Mutating a nanobody against a DUF3572 family protein

The target is a DUF3572 family protein from Rhodobacterales: MKKEIAQEKAIAALVWLSSDDALTGQFLGASGLSVEDMRAAIAKGDHGFLSAVVEFISQDDAWVVEAAGAIGLTPDEFVTLRQVMLGRSATHWT

The starting nanobody, numbered sequentially rather than by an antibody scheme: EVQLVESGGGLVQPGGSLRLSCAASGFLSSNAITAWFRQAPGKEREGVSGIALLLDVTYYADSVKGRFTISSDNAKNTVYLQMNSLRPEDTAVYYCARISPSLWLQIFRAQLDYWGKGTLVTVSS

A model of the two together, with the target as the first chain:
């Protein structure tokens, strides 16, 4: 999975999460972010924020299944997405 | 019960601009997702752009990136599509609709049960 595709899929996973009030509330609680903080992170393309969204979803197998389906991935491809977001992108400078 | 009505179409020369409006007639929740679609004569309907209102996340077809801008005015329950640098191939009937999150990346292939009348955009000399 290319890094550009992974970023697109991570944003789609965020859209899926943000469409559910309960999941949004749980993410805000876990992250300590406000809605305004999330909007700012999106506007500046904050990779760390998008990685945190994917990590949050990955805590629950049912969430992974639903999010993956919503963004056109299998659950295994969602695991690949998580790995690409985690730091292979951030630590791979050559 | 929300109805979406498109407006702002017309005849424009190549290189011109138009702004389309998608007005909601009822309550539109802050987590709604609105998308624009278009259908040119003899072609399948295709997704153009979408906006997830809560976080202001936007999405564009490759063919319109850099030329089209989607935005919202939540006070007016209206979503806009600003179309700049119009080309003859942008000629189509344009439709707006609410979509589910599962259609966000599938906007370009989305099939919906209901479509409004749309608004015609003609780009011609």
């Amino acid at each position: 999975m290319k890094k550009e595709i992974a970023q697109e899929k991570a944003i789609a996973a965020l859209v899926w999460l943000s469409s559910d009030d309960a999941l949004t509330g749980q993410f805000l609680g876990a992250s300590g972010l406000s809605v305004e903080d999330m909007r700012a992170a999106i506007a500046k393309g904050d990779h760390g924020f998008l990685s945190a969204v994917v990590e949050f979803i990955s805590q629950d197998d049912a969430w992974v299944v639903e999010a993956a389906g919503a963004i056109g991935l299998t659950p295994d491809e969602f695991v690949t997405l998580r790995q690409v977001m985690l730091g292979r992108s951030a630590t791979h400078w050559t | 019960e929300v109805q979406l009505v498109e407006s702002g179409g017309g005849l424009v020369q190549p290189g011109g601009s138009l702004r389309l409006s998608c007005a909601a007639s009822g309550f539109l929740s802050s987590n709604a997702i609105t998308a624009w679609f278009r259908q040119a004569p003899g072609k399948e309907r295709e997704g153009v752009s979408g906006i997830a209102l809560l976080l202001d996340v936007t999405y564009y077809a490759d063919s319109v990136k850099g030329r089209f801008t989607i935005s919202s005015d939540n006070a007016k329950n209206t979503v806009y599509l600003q179309m700049n640098s119009l080309r003859p191939e942008d000629t189509a009937v344009y439709y707006c609709a609410r979509i589910s999150p599962s259609l966000w990346l599938q906007i370009f292939r989305a099939q919906l049960d209901y479509w409004g009348k749309g608004t015609l955009v003609t780009v011609s000399s």

None of these binders has been made or tested, so every structure and binding effect here is a prediction.

1. Problem: What happens when the binder's asparagine 31 goes to threonine in CDR1, and leucine 105 to methionine in CDR3? Solution: Predicted binding is essentially unchanged, and the starting design remains the running best. Thr31 still touches target Ser19 but loses asparagine's hydrogen bonds to the Ser19 backbone and Asp21. Met105 keeps leucine's contacts with target Lys9, Ala12 and Ile71, giving up Glu8. Flexible, nonpolar methionine seems a reasonable stand-in for leucine.

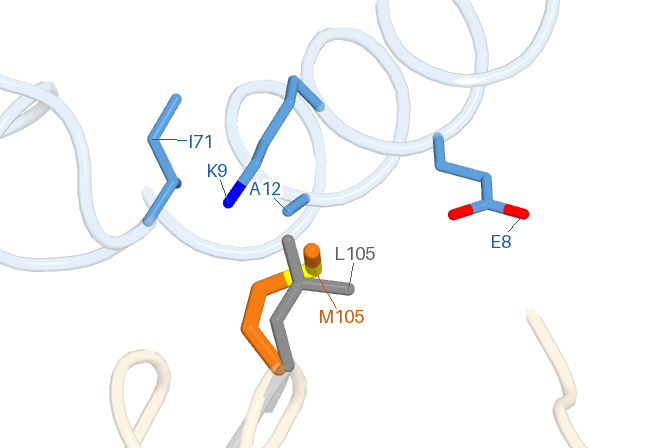
Leucine 105 to methionine, with the old side chain gray, the new one orange, and target Glu8, Lys9, Ala12 and Ile71 blue. The close-ups each come from a single predicted structure, whose polar contacts are dashed; the text counts only contacts that most of the models share.

2. Problem: How does asparagine 31 to leucine fare alongside leucine 55 to alanine in CDR2? Solution: This mutant is predicted to bind far worse. In the running best, Leu55 lies against target Leu14, Ser18, Met38 and Ile42, a largely hydrophobic helical patch. Alanine may be too small to cover it, and a leucine side chain cannot form Asn31's hydrogen bonds. The mutant has no reliable modelled placement, and neither mutation can be singled out.

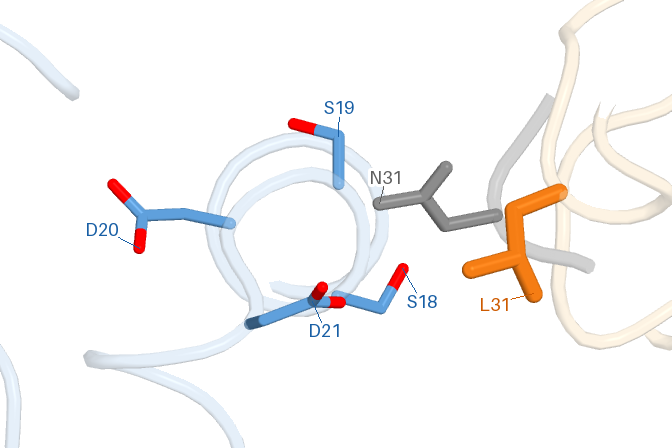
Asparagine 31 to leucine, overlaid on the earlier pose near target Ser18, Ser19, Asp20 and Asp21.

3. Problem: What about leucine 55 to glutamate with leucine 105 to aspartate? Solution: The predicted effect is strongly negative. How this mutant would sit is uncertain, but both leucines cover nonpolar surface, including target Met38 for Leu55 and Ala12 for Leu105. Burying a carboxylate at either site would probably cost it water without supplying a good partner.

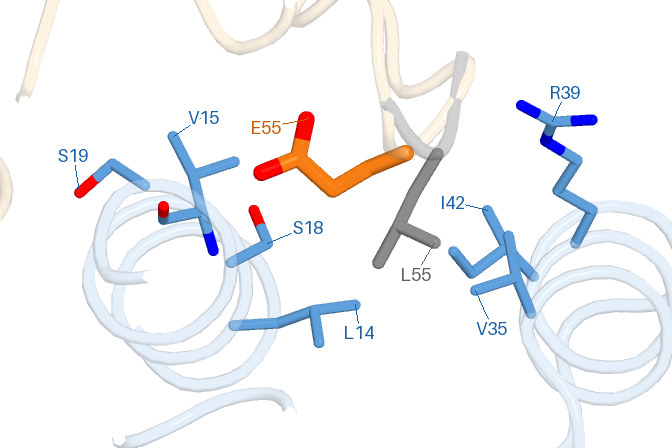
Leucine 55 to glutamate, overlaid on the earlier pose near target Leu14, Ser18, Arg39 and Ile42.

4. Problem: What does serine 102 to proline do in CDR3? Solution: It is predicted to diminish binding sharply. Ser102 only grazes target Ala70, so that contact hardly explains the result, and the mutant yields no dependable complex. Proline restricts the backbone and removes its amide hydrogen, which may upset the loop carrying binder Pro101, Trp104 and Leu105.

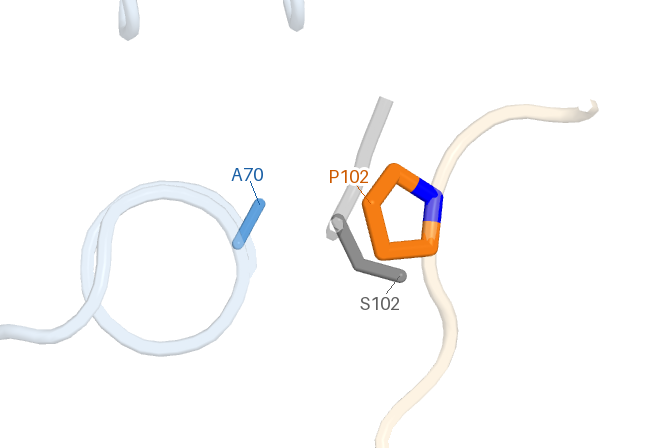
Serine 102 to proline, overlaid on the earlier pose beside target Ala70.

5. Problem: How does the binder respond to leucine 55 to isoleucine? Solution: The mutation is predicted to boost binding greatly, making this the running best. Ile55 keeps target Leu14 and Met38 while letting go of Ser18 and Ile42, and neighbouring binder Leu54 gains a contact with target Val35. Isoleucine matches leucine in size but branches closer to the backbone, so the benefit may come from how the loop settles against the helices.

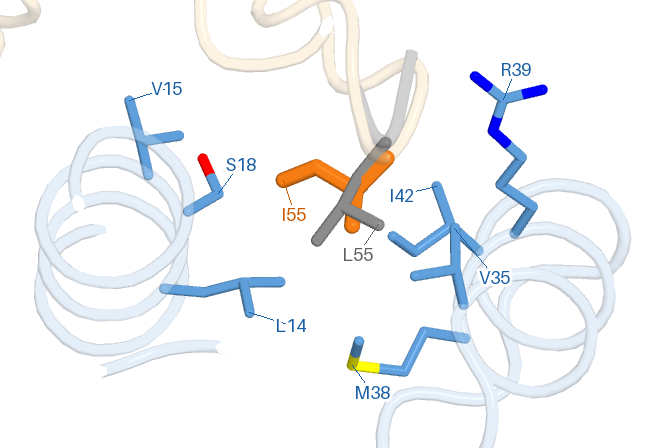
Leucine 55 to isoleucine among target Leu14, Ser18, Val35, Met38 and Ile42.

6. Problem: What does the same swap do in CDR3, as leucine 105 to isoleucine? Solution: This is a much poorer predicted binder. In the running best, Leu105 rests on target Glu8, Lys9 and Ala12, whereas Ile105 touches Ala12 and Ile71. The earlier branch seems to draw the side chain away from Glu8 and Lys9, whose carbon stems can offer packing surface despite their charged tips.

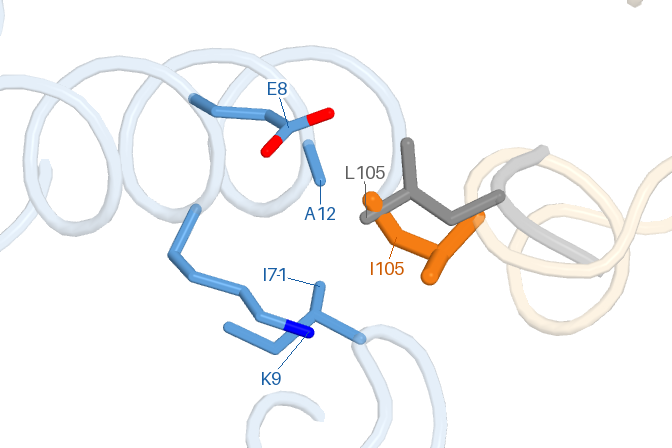
Leucine 105 to isoleucine beside target Glu8, Lys9, Ala12 and Ile71.

7. Problem: What follows from proline 101 to serine in CDR3? Solution: It is expected to hurt binding badly. The proline ring sits against target Trp16 and Ser19, and the mutant cannot be placed on the target with confidence. Small, polar serine probably sacrifices both the ring's fit against tryptophan and the stiffness it lends the loop.

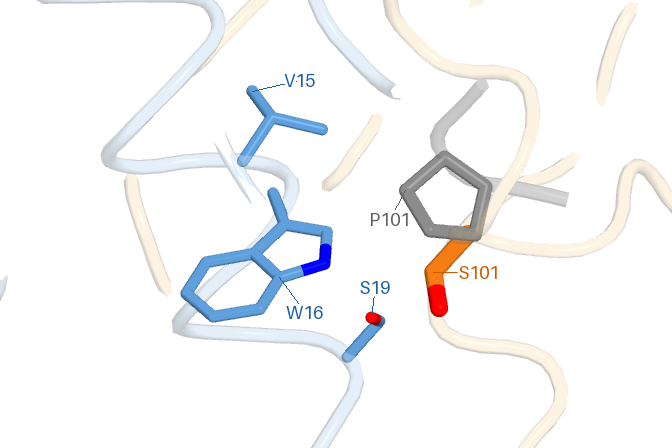
Proline 101 to serine, overlaid on the earlier pose near target Val15, Trp16 and Ser19.

8. Problem: How do threonine 34 to isoleucine in CDR1 and isoleucine 55 to valine fare together? Solution: The pair is predicted to bind better, and both mutations join the running best. Val55 retains target Leu14 and Met38 and picks up Ser18, while residue 34 has no persistent target contact before or after. Valine preserves isoleucine's early branch in a smaller side chain, and Ile34 could act within the nanobody, but their contributions cannot be separated.

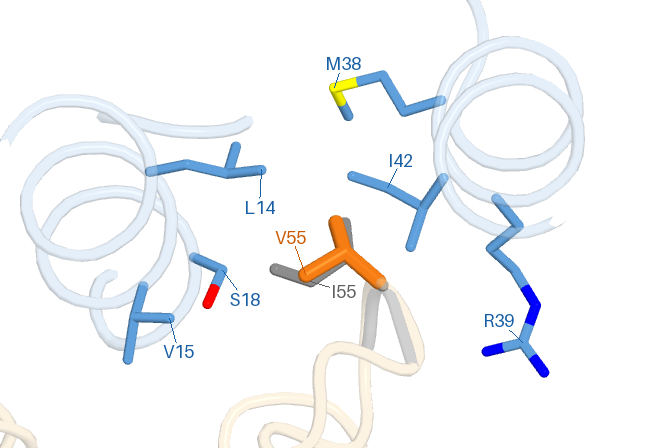
Isoleucine 55 to valine among target Leu14, Ser18, Met38 and Ile42.

9. Problem: What is the effect of leucine 54 to tyrosine in CDR2? Solution: The mutant is predicted to bind far worse. Leu54 nestles among target Ser18, Thr24 and Val35, and its backbone forms a hydrogen bond with Arg39. A long, rigid aromatic group may not fit there, though no trustworthy model of the mutant complex is available to show it.

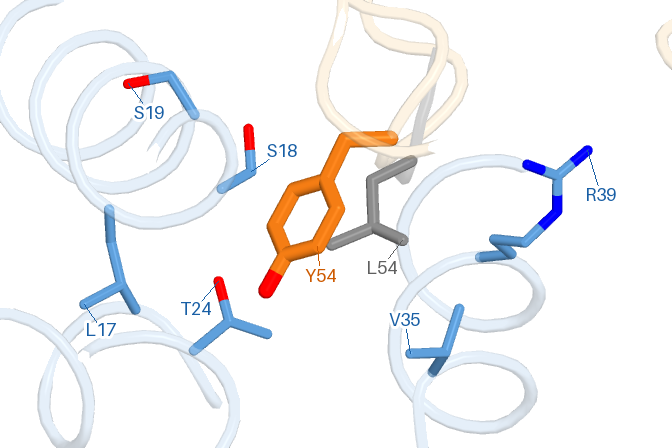
Leucine 54 to tyrosine, overlaid on the earlier pose near target Ser18, Thr24, Val35 and Arg39.

10. Problem: What does serine 102 to aspartate do? Solution: The predicted effect is neutral, so the running best keeps serine. Either side chain rests against target Ala70. Taken with the proline mutant, this suggests that the position tolerates a small charged residue more readily than a constrained backbone.

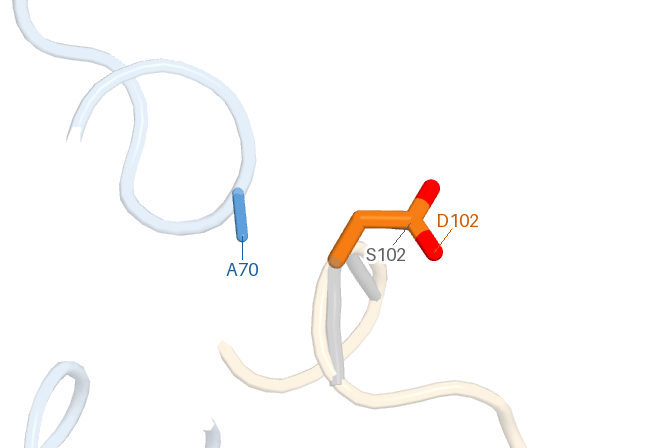
Serine 102 to aspartate beside target Ala70.

11. Problem: How does phenylalanine 108 to proline play out in CDR3? Solution: It is expected to help binding and is carried into the running best. Neither residue makes lasting contact with the target, so the contacts do not explain the gain. Proline might steady a useful loop shape at this position.

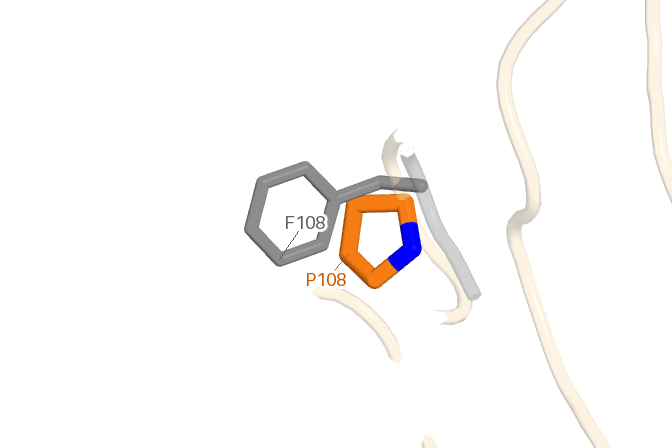
Phenylalanine 108 to proline, with no target residue near enough to be drawn.

12. Problem: What comes of asparagine 31 to proline plus leucine 53 to methionine in CDR2? Solution: The result is a poorer predicted binder. Pro31 still touches target Asp21 but loses the hydrogen bond to it, along with the Ser19 contact, which binder Ile33 now makes. Met53 preserves the backbone hydrogen bond to target Arg39. The visible changes lie in CDR1, although either mutation could be responsible.

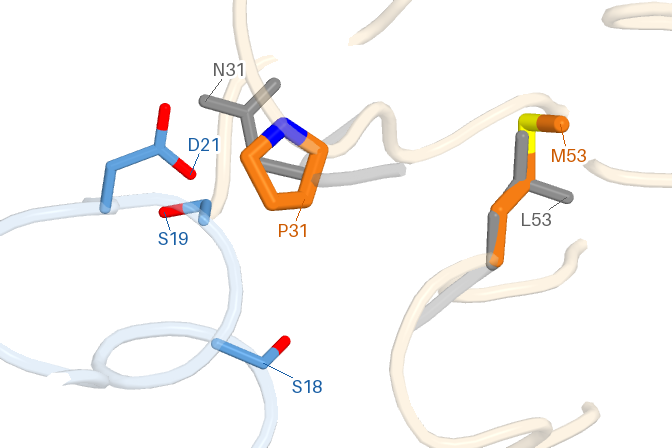
Asparagine 31 to proline and leucine 53 to methionine, with target Ser18, Ser19 and Asp21.

13. Problem: What happens with alanine 52 to isoleucine in CDR2? Solution: The predicted effect is large and negative. Both residues touch target Val15, but the surroundings shift. Binder Asn31 trades its packing against target Ser19 and Asp21 for Ser18, Leu54 loses target Thr24, and Pro101 gains target Val15. The extra bulk appears to nudge the binder out of its earlier fit.

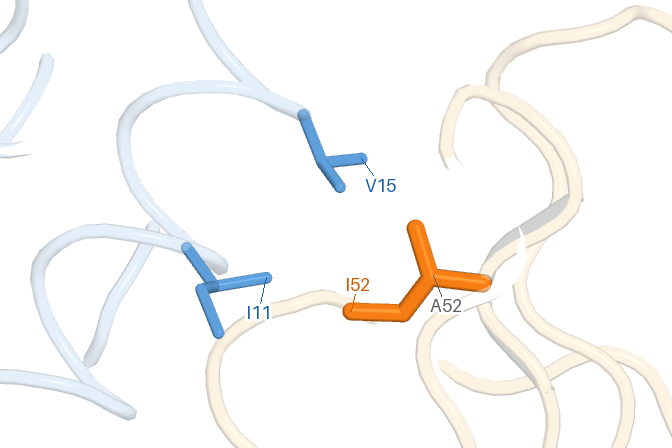
Alanine 52 to isoleucine near target Ile11 and Val15, with the old binder overlaid on the new pose.

14. Problem: What about valine 57 to phenylalanine in CDR2, combined with leucine 105 to valine? Solution: Together they are predicted to diminish binding greatly. Phe57 keeps target Ile42 but exchanges Val15 for Ile11. Val105 loses target Glu8, Lys9 and Ala12 and touches only Ile71. That drift resembles the one with Ile105, suggesting that early branching suits this site poorly, though the larger ring at 57 may also contribute.

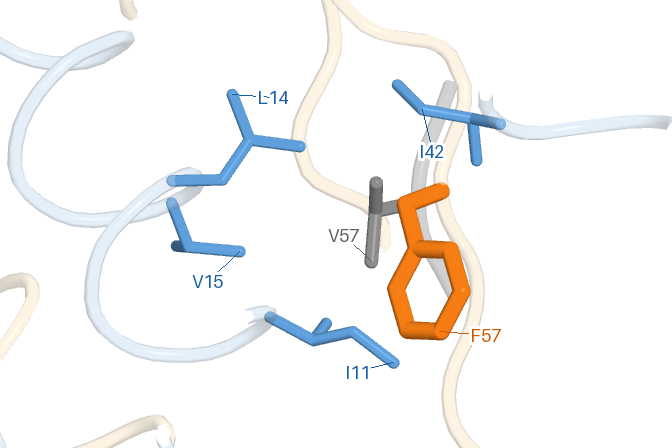
Valine 57 to phenylalanine among target Ile11, Leu14, Val15 and Ile42.

15. Problem: How do asparagine 31 to glutamate and leucine 53 to phenylalanine fare? Solution: They are expected to hurt binding severely. Glu31 stays against target Ser19 but loses both packing and hydrogen bonding with Asp21, plausibly because the two negative charges repel. Phe53 keeps the backbone hydrogen bond to target Arg39, yet its bulk cannot be ruled out as a cause.

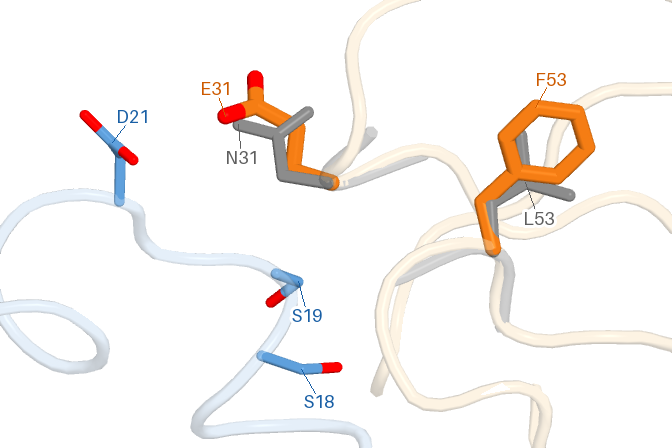
Asparagine 31 to glutamate and leucine 53 to phenylalanine, with target Ser18, Ser19 and Asp21.

16. Problem: What does asparagine 31 to glycine do on its own? Solution: Predicted binding stays about level, and the running best keeps asparagine. Gly31 merely brushes target Ser18 and Ser19, and the hydrogen bond to Asp21 is gone. That bond therefore seems dispensable. The poorer mutants involving position 31 more likely suffer from the residue introduced there, or from the accompanying mutation.

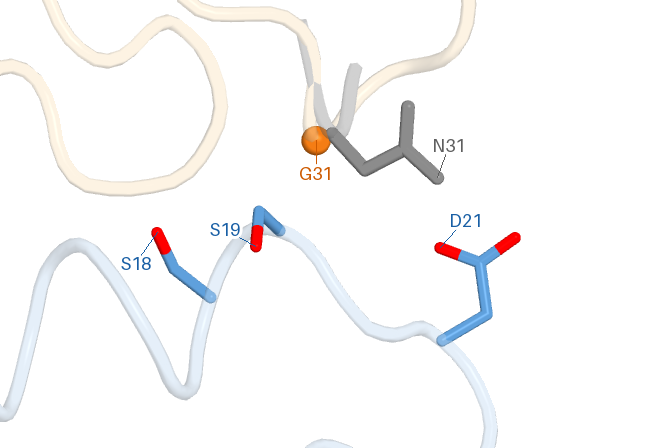
Asparagine 31 to glycine beside target Ser18, Ser19 and Asp21.

The best design overall is mutant 11, which is predicted to bind far better than the start. It carries threonine 34 to isoleucine, leucine 55 to valine (by way of isoleucine) and phenylalanine 108 to proline, and its interface is modelled with confidence.

Its sequence: EVQLVESGGGLVQPGGSLRLSCAASGFLSSNAIIAWFRQAPGKEREGVSGIALLVDVTYYADSVKGRFTISSDNAKNTVYLQMNSLRPEDTAVYYCARISPSLWLQIPRAQLDYWGKGTLVTVSS

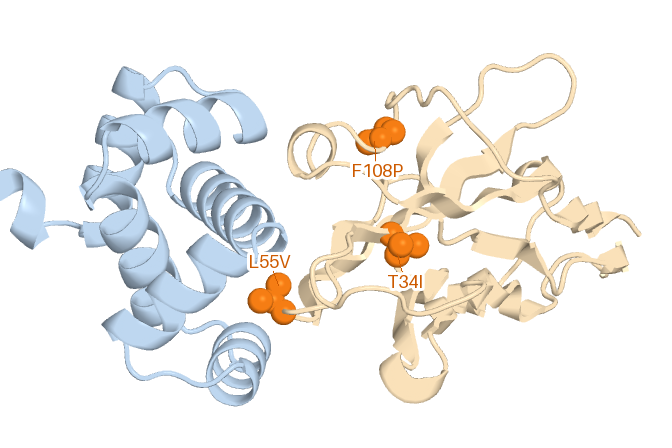
The final complex, with the target pale blue, the binder pale orange and side chains that differ from the start as orange spheres.

For this target, the predictions favor modestly sized nonpolar side chains fitted closely to its helices. In CDR2, that means valine or isoleucine at 55 against target Leu14 and Met38, leucine at 54 against Ser18, Thr24 and Val35, and a small residue such as alanine at 52 over Val15. Binder Ile33 and Val57 also cover target Val15, while the backbones of Leu53 and Leu54 form hydrogen bonds with target Arg39.

In CDR3, the predictions favor proline at 101 against target Trp16, and leucine, or perhaps methionine, at 105 along target Lys9 and Ala12. Binder Trp104 covers target Ala12 and Val15, though no mutant probes it. Proline at 108 is expected to help without steady contact. There is more freedom at 31, which accepts asparagine, glycine and apparently threonine, and at 102, which accepts serine or aspartate.

The predictions argue against extra bulk at 52 or 54, early branching at 105, serine at 101 and proline at 102. Acidic residues at 55 and 105, alanine at 55 and phenylalanine at 57 also look unfavorable, although that evidence comes only from paired mutations. Shape appears to matter as much as hydrophobicity, since the same change of leucine to isoleucine is predicted to help greatly at 55 and hurt greatly at 105.